Side-chain changes in a minibinder designed against gas vesicle protein K

The target was gas vesicle protein K from the Terrabacteria group, or possibly one domain of it.

Target sequence: MKVSKIKEEAIVSRRLVVLLDELSQELQNTVELLAQLKVKGLTQEQVELILGELSAAISHLHEHTDGLDELIMDEINRFQ

Starting minibinder sequence: MSKEEQIELARRIARAGKEMIERYGPEPAKKALKIAEEFLEKVESKELTAEEFQEAIREFWKKVVELEREILAQ

Predicted starting complex, target first:
């Protein structure tokens, strides 16, 4: 017995769901780093470490989002 | 950023990338370990300029994200 698509729900591919979940996790990490930068009384060393972690987070987002917009558009086109 | 600070940050980055991939199983975890070891060797083997360190981080994430996309395409 198939419980399948007779309900006509829009199903996002498993691959895209996983990629979007990873994007969400790294965005949360980035927001936390930005909040840390606002703490009063940071030493120069502390600021440099936070900025280093932020640079790494931005590098991850850069690579992760490369081509992701095309994957999203591909998904939209599959519903046509 | 001092070399010691670069190494400490690189270890945190390597751990994050390994953890991202380890959830997919032992074979992916071995590939992520190799990527992490190559990244750490690059950072630890000589003193890097800020630009070189930033580029090493970008190359690391490129490899990790490419690995994840290969796993998910299977």
């Amino acid at each position: 017995m198939k419980v399948s698509k007779i309900k006509e729900e829009a199903i996002v591919s498993r691959r895209l769901v996983v990629l979007l979940d990873e994007l969400s996790q790294e965005l949360q990490n980035t927001v936390e780093l930005l909040a840390q930068l606002k703490v009063k009384g940071l030493t120069q060393e502390q600021v440099e470490l936070i900025l280093g972690e932020l640079s790494a987070a931005i590098s991850h987002l850069h690579e992760h989002t490369d081509g992701l917009d095309e994957l999203i558009m591909d998904e939209i086109n599959r519903f046509q | 950023m001092s070399k010691e600070e670069q190494i400490e940050l690189a270890r945190r980055i390597a751990r994050a990338g390994k953890e991202m991939i380890e959830r997919y199983g032992p074979e992916p975890a071995k590939k992520a370990l190799k990527i992490a070891e190559e990244f750490l060797e690059k950072v630890e083997s000589k003193e890097l300029t800020a630009e070189e360190f930033q580029e090493a981080i970008r190359e690391f994430w490129k490899k990790v994200v490419e690995l994840e996309r290969e796993i998910l395409a299977q």

All structures were computed, and each change's effect on binding was predicted rather than measured.

(1) The first mutant, M1A + R69F, was predicted to bind far worse than the starting design, which remained the current lead. Binder M1 had only grazed the target, whereas R69, in helix 3, had hydrogen-bonded to the backbone of target H64 and D66. Phenylalanine cannot make such bonds, a plausible cause of the loss, although the mutant could not be placed reliably on the target.

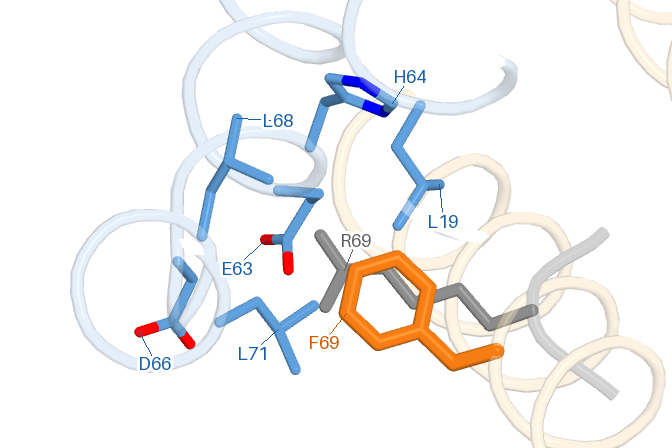
R69F near target L19, H64, D66 and L71, with the old side chain gray, the new one orange and target residues blue. Each close-up shows one of several predicted models, with close polar atoms joined by dashes; only those that persist from model to model count as bonds in the text.

(2) E68Q + L72F greatly diminished predicted binding. In helix 3, E68 had sat near the like-charged target E22, and L72 had rested against target R15, V18 and L19. Removing a repulsion should be harmless in principle, so the larger aromatic ring was the more natural suspect, but no dependable complex emerged to test this.

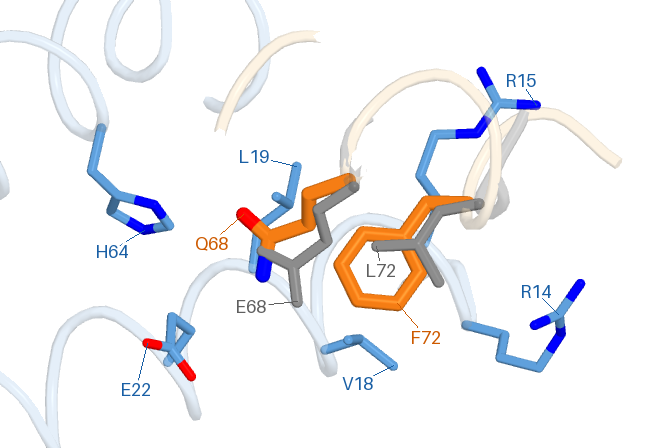
L72F and E68Q overlaid on the earlier pose, with target R15, V18, L19 and E22.

(3) L9H + W61S was a much poorer predicted binder, with no trustworthy pose. L9 in helix 1 had covered target G52 and E53, while W61 in helix 3 had spanned target S59, H60 and E63. Both replacements were more polar, and serine far smaller, so the pair probably sacrificed buried hydrophobic surface on both helices.

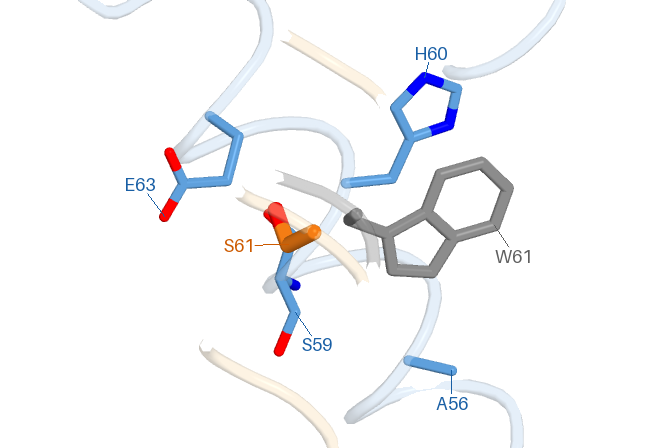
W61S overlaid on the earlier pose, with target A56, S59, H60 and E63.

(4) By the model, L9S + L72E was far less likely to bind, and its position on the target was unresolved. Serine would cover little of target G52, and glutamate, though it might pair with target R15, would bring charge beside the nonpolar V18 and L19. Losing either leucine could have been responsible.

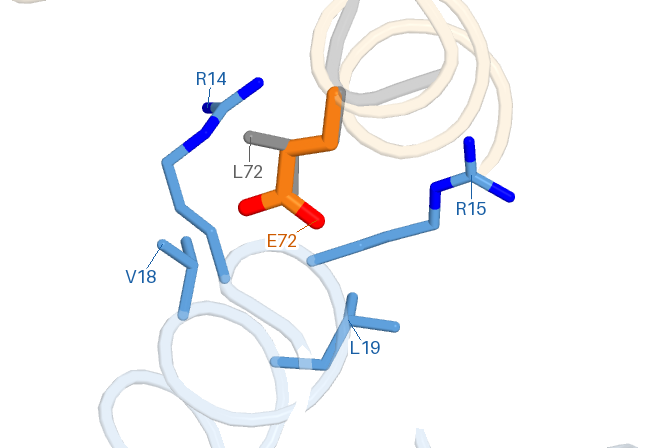
L72E overlaid on the earlier pose, with target R14, R15, V18 and L19.

(5) Predicted binding also fell sharply with R23S + Q54N + R58A, which yielded no credible pose. R23 in helix 1 had formed a salt bridge with target E22. In helix 3, Q54 had merely brushed target S55, and R58 target S59 and E63. Removing both arginines may have reduced attraction to this acidic surface, but the individual effects could not be separated.

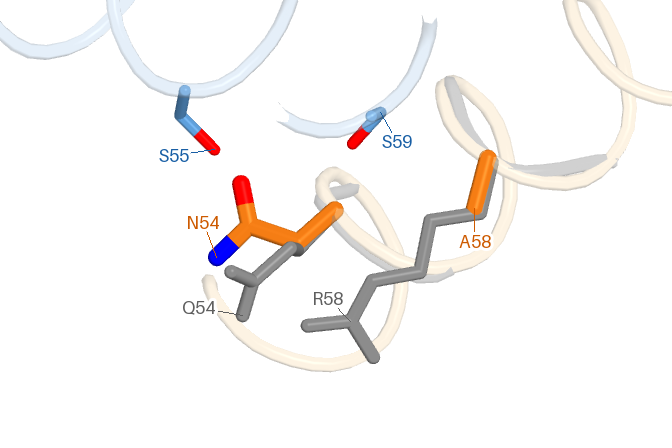
Q54N and R58A overlaid on the earlier pose, with target S55 and S59.

(6) I13G + Y24V + L72V was predicted to bind much worse, again without a reliable placement. In helix 1, I13 had lain against target A56, and Y24 had skimmed target V18. Glycine removes the side chain and tends to destabilize helices, while valine at 72 has less reach toward target R15, V18 and L19. The combined loss of bulk may have loosened the fit.

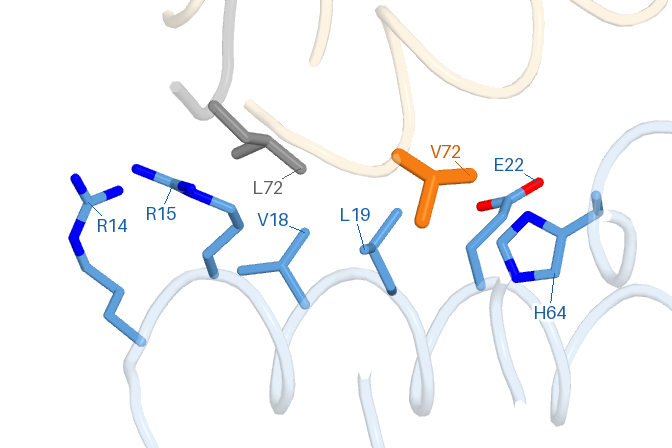
L72V overlaid on the earlier pose, with target R15, V18 and L19.

(7) A16K + E44K was predicted to bind far better and became the current lead. A16 in helix 1 had made no lasting contact, but lysine reached target E26 and formed a salt bridge. Binder M20 also moved from target E22 to H60. Position 44, in helix 2, engaged the target neither before nor after. The new bridge was the likeliest explanation, although the more positive overall charge may also have helped.

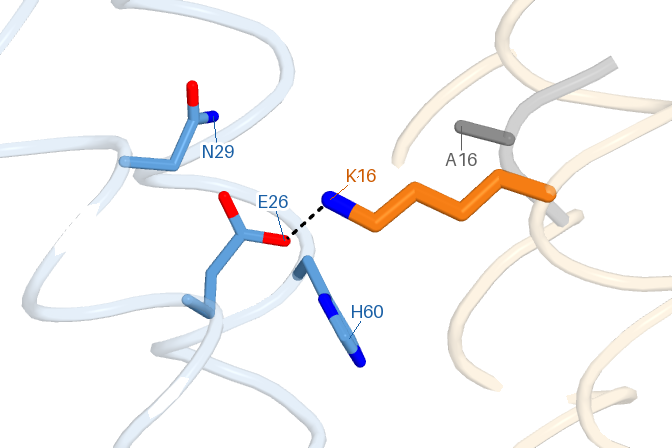
A16K with target E26, N29 and H60.

(8) Against this new lead, L9Q + Y24N was a far poorer predicted binder. Glutamine gave up the leucine's hold on target G52 and E53, and asparagine lost the tyrosine's faint contact with target V18 and E22. The binder shifted, separating its I57 from target A56 and its R58 from target H62. This suggested that a nonpolar residue at 9 helped keep both helices seated.

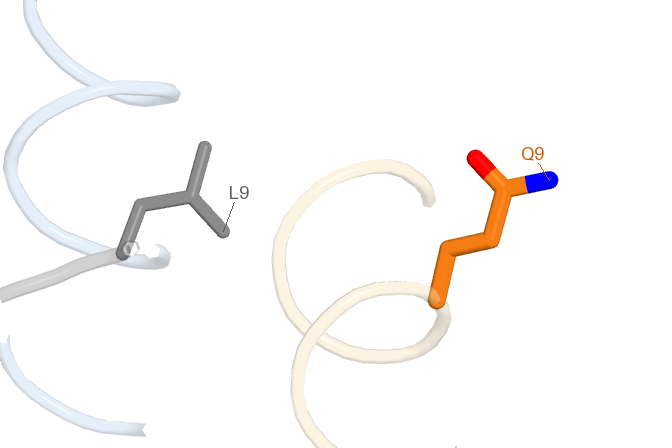
L9Q with the old binder overlaid on the new pose, where no target residue is near enough to be drawn.

(9) E5L + M20Q + Y24H boosted predicted binding and was carried forward as the current lead. In helix 1, leucine at 5 removed a repulsion with target E45 and lay against target E48 and L49. Where M20 had simply leaned on target H60, glutamine hydrogen-bonded to it and also met target E22. H24 made no persistent contact. Elsewhere, binder L9 gained target L49, and binder R69 gained target L71. Any of the changes could have contributed.

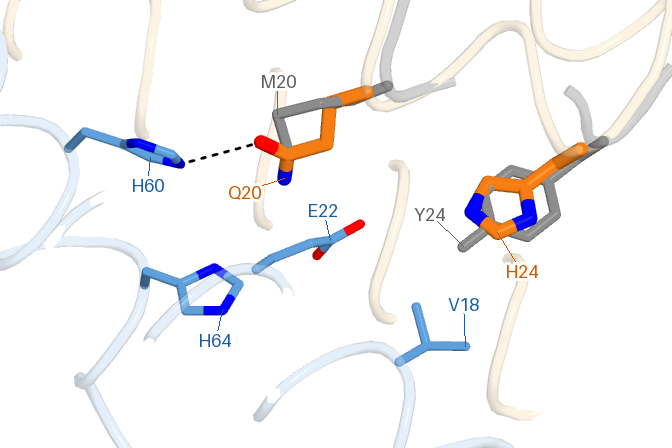
M20Q and Y24H with target V18, E22, H60 and H64.

(10) L5E + E51K + K62R left predicted binding about the same and was not kept. Glutamate at 5 still touched target L49 but sat near the acidic E45 and E48, and binder L9 lost its contact with L49. In helix 3, position 51 stayed clear of the target, and R62 rested on target E63 as lysine had. Unless the other changes compensated, L5 had contributed little to the preceding gain.

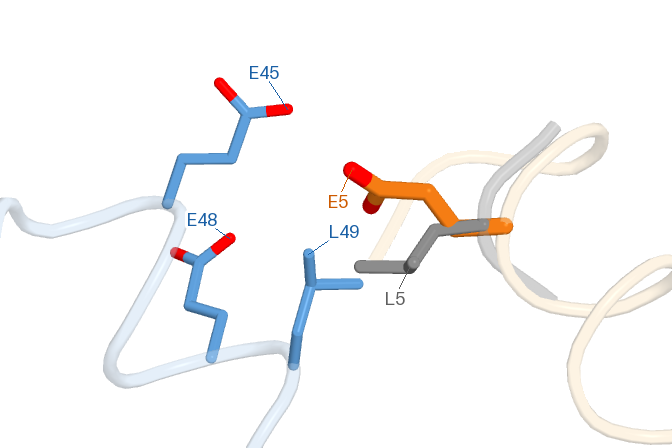
L5E with target E45, E48 and L49.

(11) R23S + L72I was predicted to bind about as well as the current lead, which was retained. Serine abandoned the salt bridge to target E22, so that bridge appeared dispensable in this background, whatever its role in mutant 5. Isoleucine lost target V18 but stayed against R15 and L19, with a backbone hydrogen bond to R15. An aliphatic side chain of leucine's size seemed sufficient.

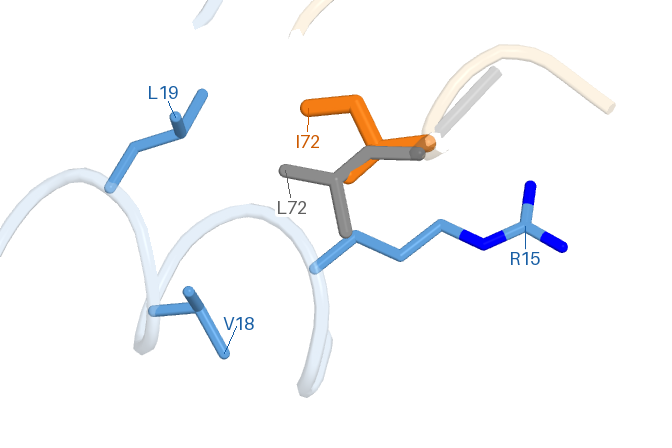
L72I with target R15, V18 and L19.

(12) By the model, I13V + R58A + K62I was about equally likely to bind, and the lead stood. Valine only just reached target A56. In the lead, R58 hydrogen-bonded to target H62 and formed a salt bridge with E63; alanine did neither. I62 still lay against target E63, but binder L9 and R69 lost target L49 and L71, respectively. The contacts did not explain why these losses cost so little.

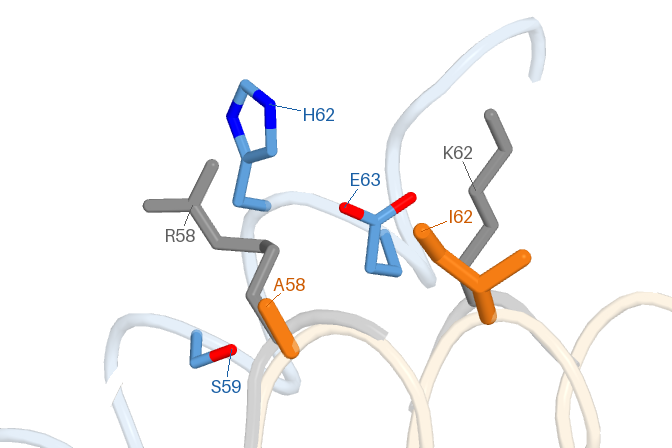
R58A and K62I with target S59, H62 and E63.

(13) A29R + K62R made no appreciable difference to predicted binding and was set aside. Position 29, in helix 2, remained away from the target. R62 added a salt bridge to its contact with target E63, but that residue was already paired with binder R58, so the extra bridge may have been redundant.

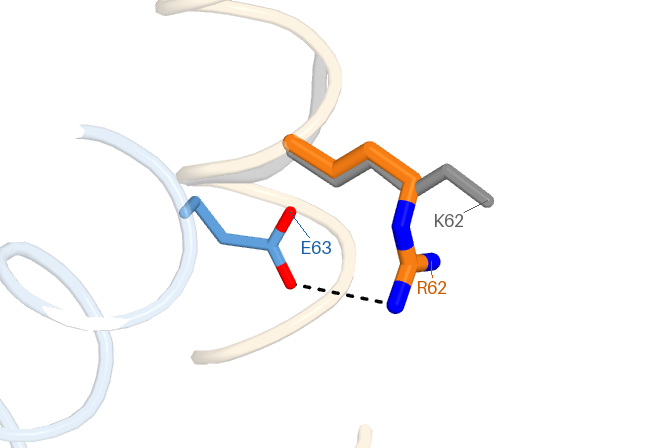
K62R with target E63.

(14) Q20N + V65N was predicted to bind worse than the current lead. The shorter amide at 20 still touched target E22 but no longer hydrogen-bonded to H60. In helix 3, V65 had fitted against target E63 and H64, whereas asparagine kept only E63 and bonded to its backbone. That new bond apparently did not make up for the lost contacts with the histidines.

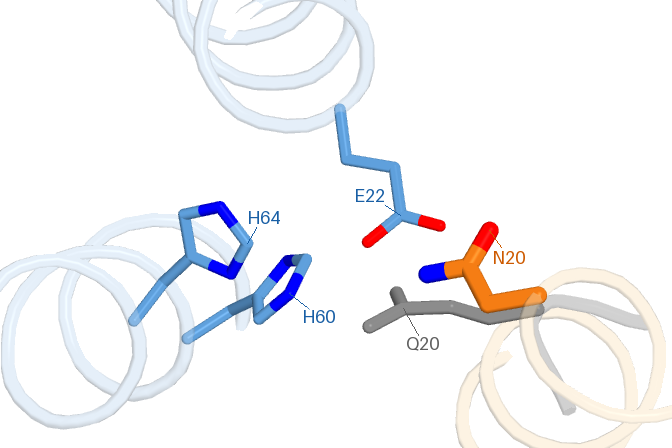
Q20N with target E22, H60 and H64.

(15) R58F + E68Q + R69Y diminished predicted binding greatly. F58 stayed against target H62 and E63 without the arginine's polar bonds. Q68 removed the repulsion with target E22 but made only glancing contacts. Y69 preserved contact with target L19 and L71 yet lost the backbone hydrogen bonds to H64 and D66, and binder R23 gained a salt bridge to target D21. Since R58A had been tolerated, the lost bonds at 69 seemed the more important, though F58 or Q68 could have added to the cost.

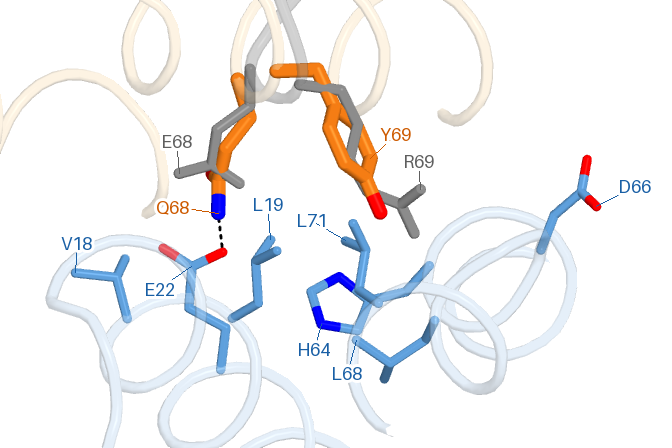
R69Y and E68Q with target L19, E22, H64, D66 and L71.

(16) R12K + Q20L + R69Q was a poorer predicted binder. In helix 1, K12 preserved the salt bridge to target E53, while L20 touched target E22 but could not hydrogen-bond to H60. Q69 bonded to target R15 instead of the H64 and D66 backbone, and left L19 and L71. The changes at 20 and 69 were therefore the probable causes.

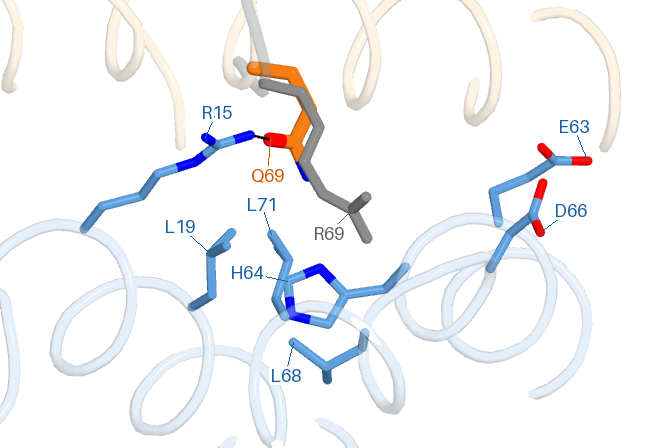
R69Q with target R15, L19, H64, D66 and L71.

(17) V65H + R69Y was less likely to bind, by the model. H65 retained contact with target E63 and H64 and added hydrogen bonds to the backbone of E63 and D66. Y69 again lay against target L19 and L71 without the arginine's backbone bonds. Those made from position 65 may have partly substituted, which would fit a smaller decline than in mutant 15.

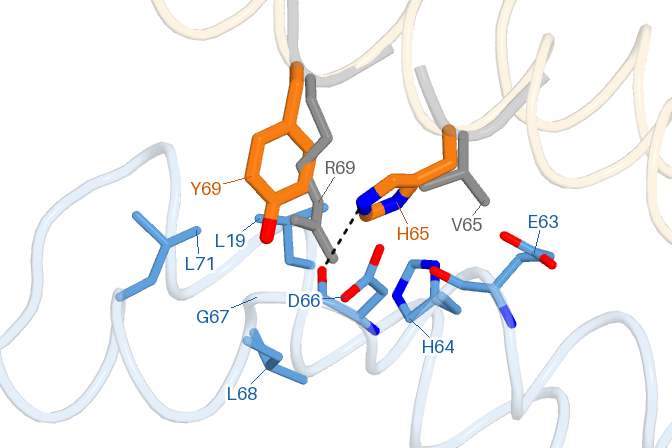
R69Y and V65H with target L19, E63, H64, D66 and L71.

(18) Predicted binding declined with L9M + L72W. Methionine kept target L49 and G52 but lost E53. Tryptophan met target R15 and L19, with a backbone hydrogen bond to R15, and binder E68 came against L19. W72 lost target V18, but so had the tolerated I72, pointing instead to the ring's bulk or to a poorer fit of methionine at 9.

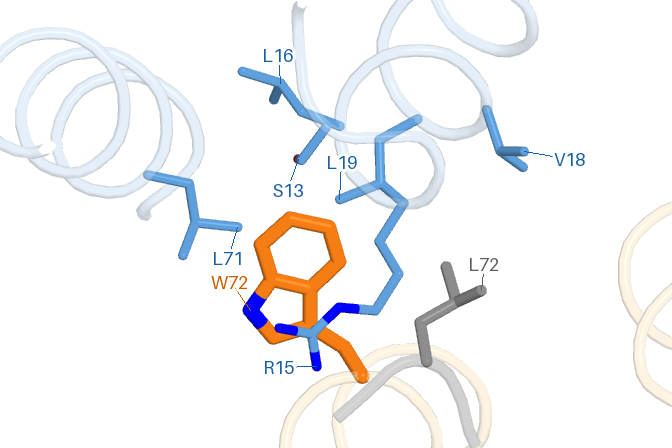
L72W with target R15, V18 and L19.

(19) L5Q + K62R was a comparable predicted binder and did not displace the current lead. Glutamine held target L49 but not E48, binder L9 lost L49, and R62 again formed a salt bridge with target E63. As in mutant 10, position 5 appeared tolerant of a polar side chain.

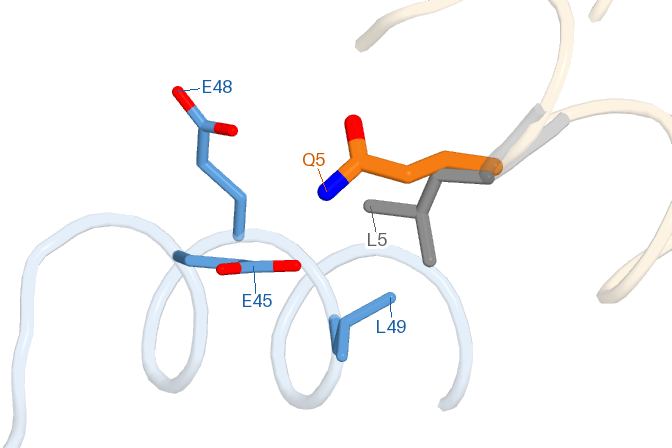
L5Q with target E45, E48 and L49.

The best design overall was mutant 9, which carried E5L + A16K + M20Q + Y24H + E44K. It was predicted to bind far better than the starting design, with a confidently modelled interface.

Final sequence: MSKELQIELARRIARKGKEQIERHGPEPAKKALKIAEEFLEKVKSKELTAEEFQEAIREFWKKVVELEREILAQ

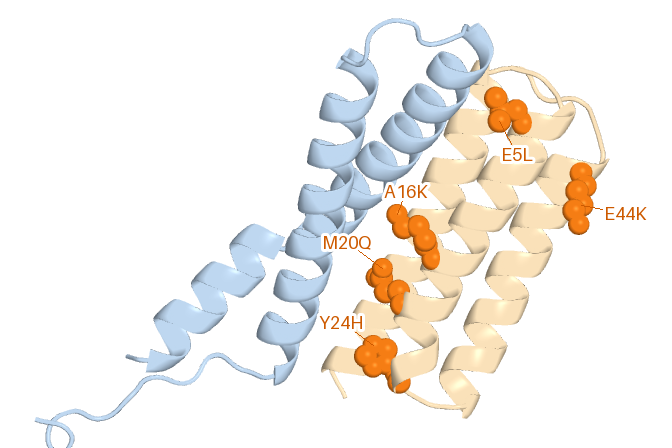
The final complex, with the target pale blue, the binder pale orange and side chains that differ from the start shown as orange spheres.

Because changes were always combined, the preferences at single positions remained inferences. The predictions favored an interface carried by binder helices 1 and 3, with nonpolar contacts supported by long polar side chains. On helix 1, they favored leucine at 9 over target L49, G52 and E53, a basic residue at 12 for E53, and isoleucine or valine at 13 by A56. Lysine at 16, pairing with target E26, accompanied the largest gain, and glutamine at 20 had both the length and the polarity to bond to H60.

On helix 3, the favored design kept I57 against target A56, W61 across S59, H60 and E63, and V65 against E63 and H64. Arginine was preferred at 69, where it both covered target L19 and L71 and bonded to the backbone of H64 and D66. Leucine or isoleucine suited position 72, beside target R15 and L19.

Positions 5 and 62 were permissive, and in the improved background R23 and R58 could each give way to a small residue. The predictions argued against replacing L9 or R69, shrinking W61, placing glycine at 13, losing the hydrogen bond from 20, or putting an aromatic, acidic or smaller side chain at 72.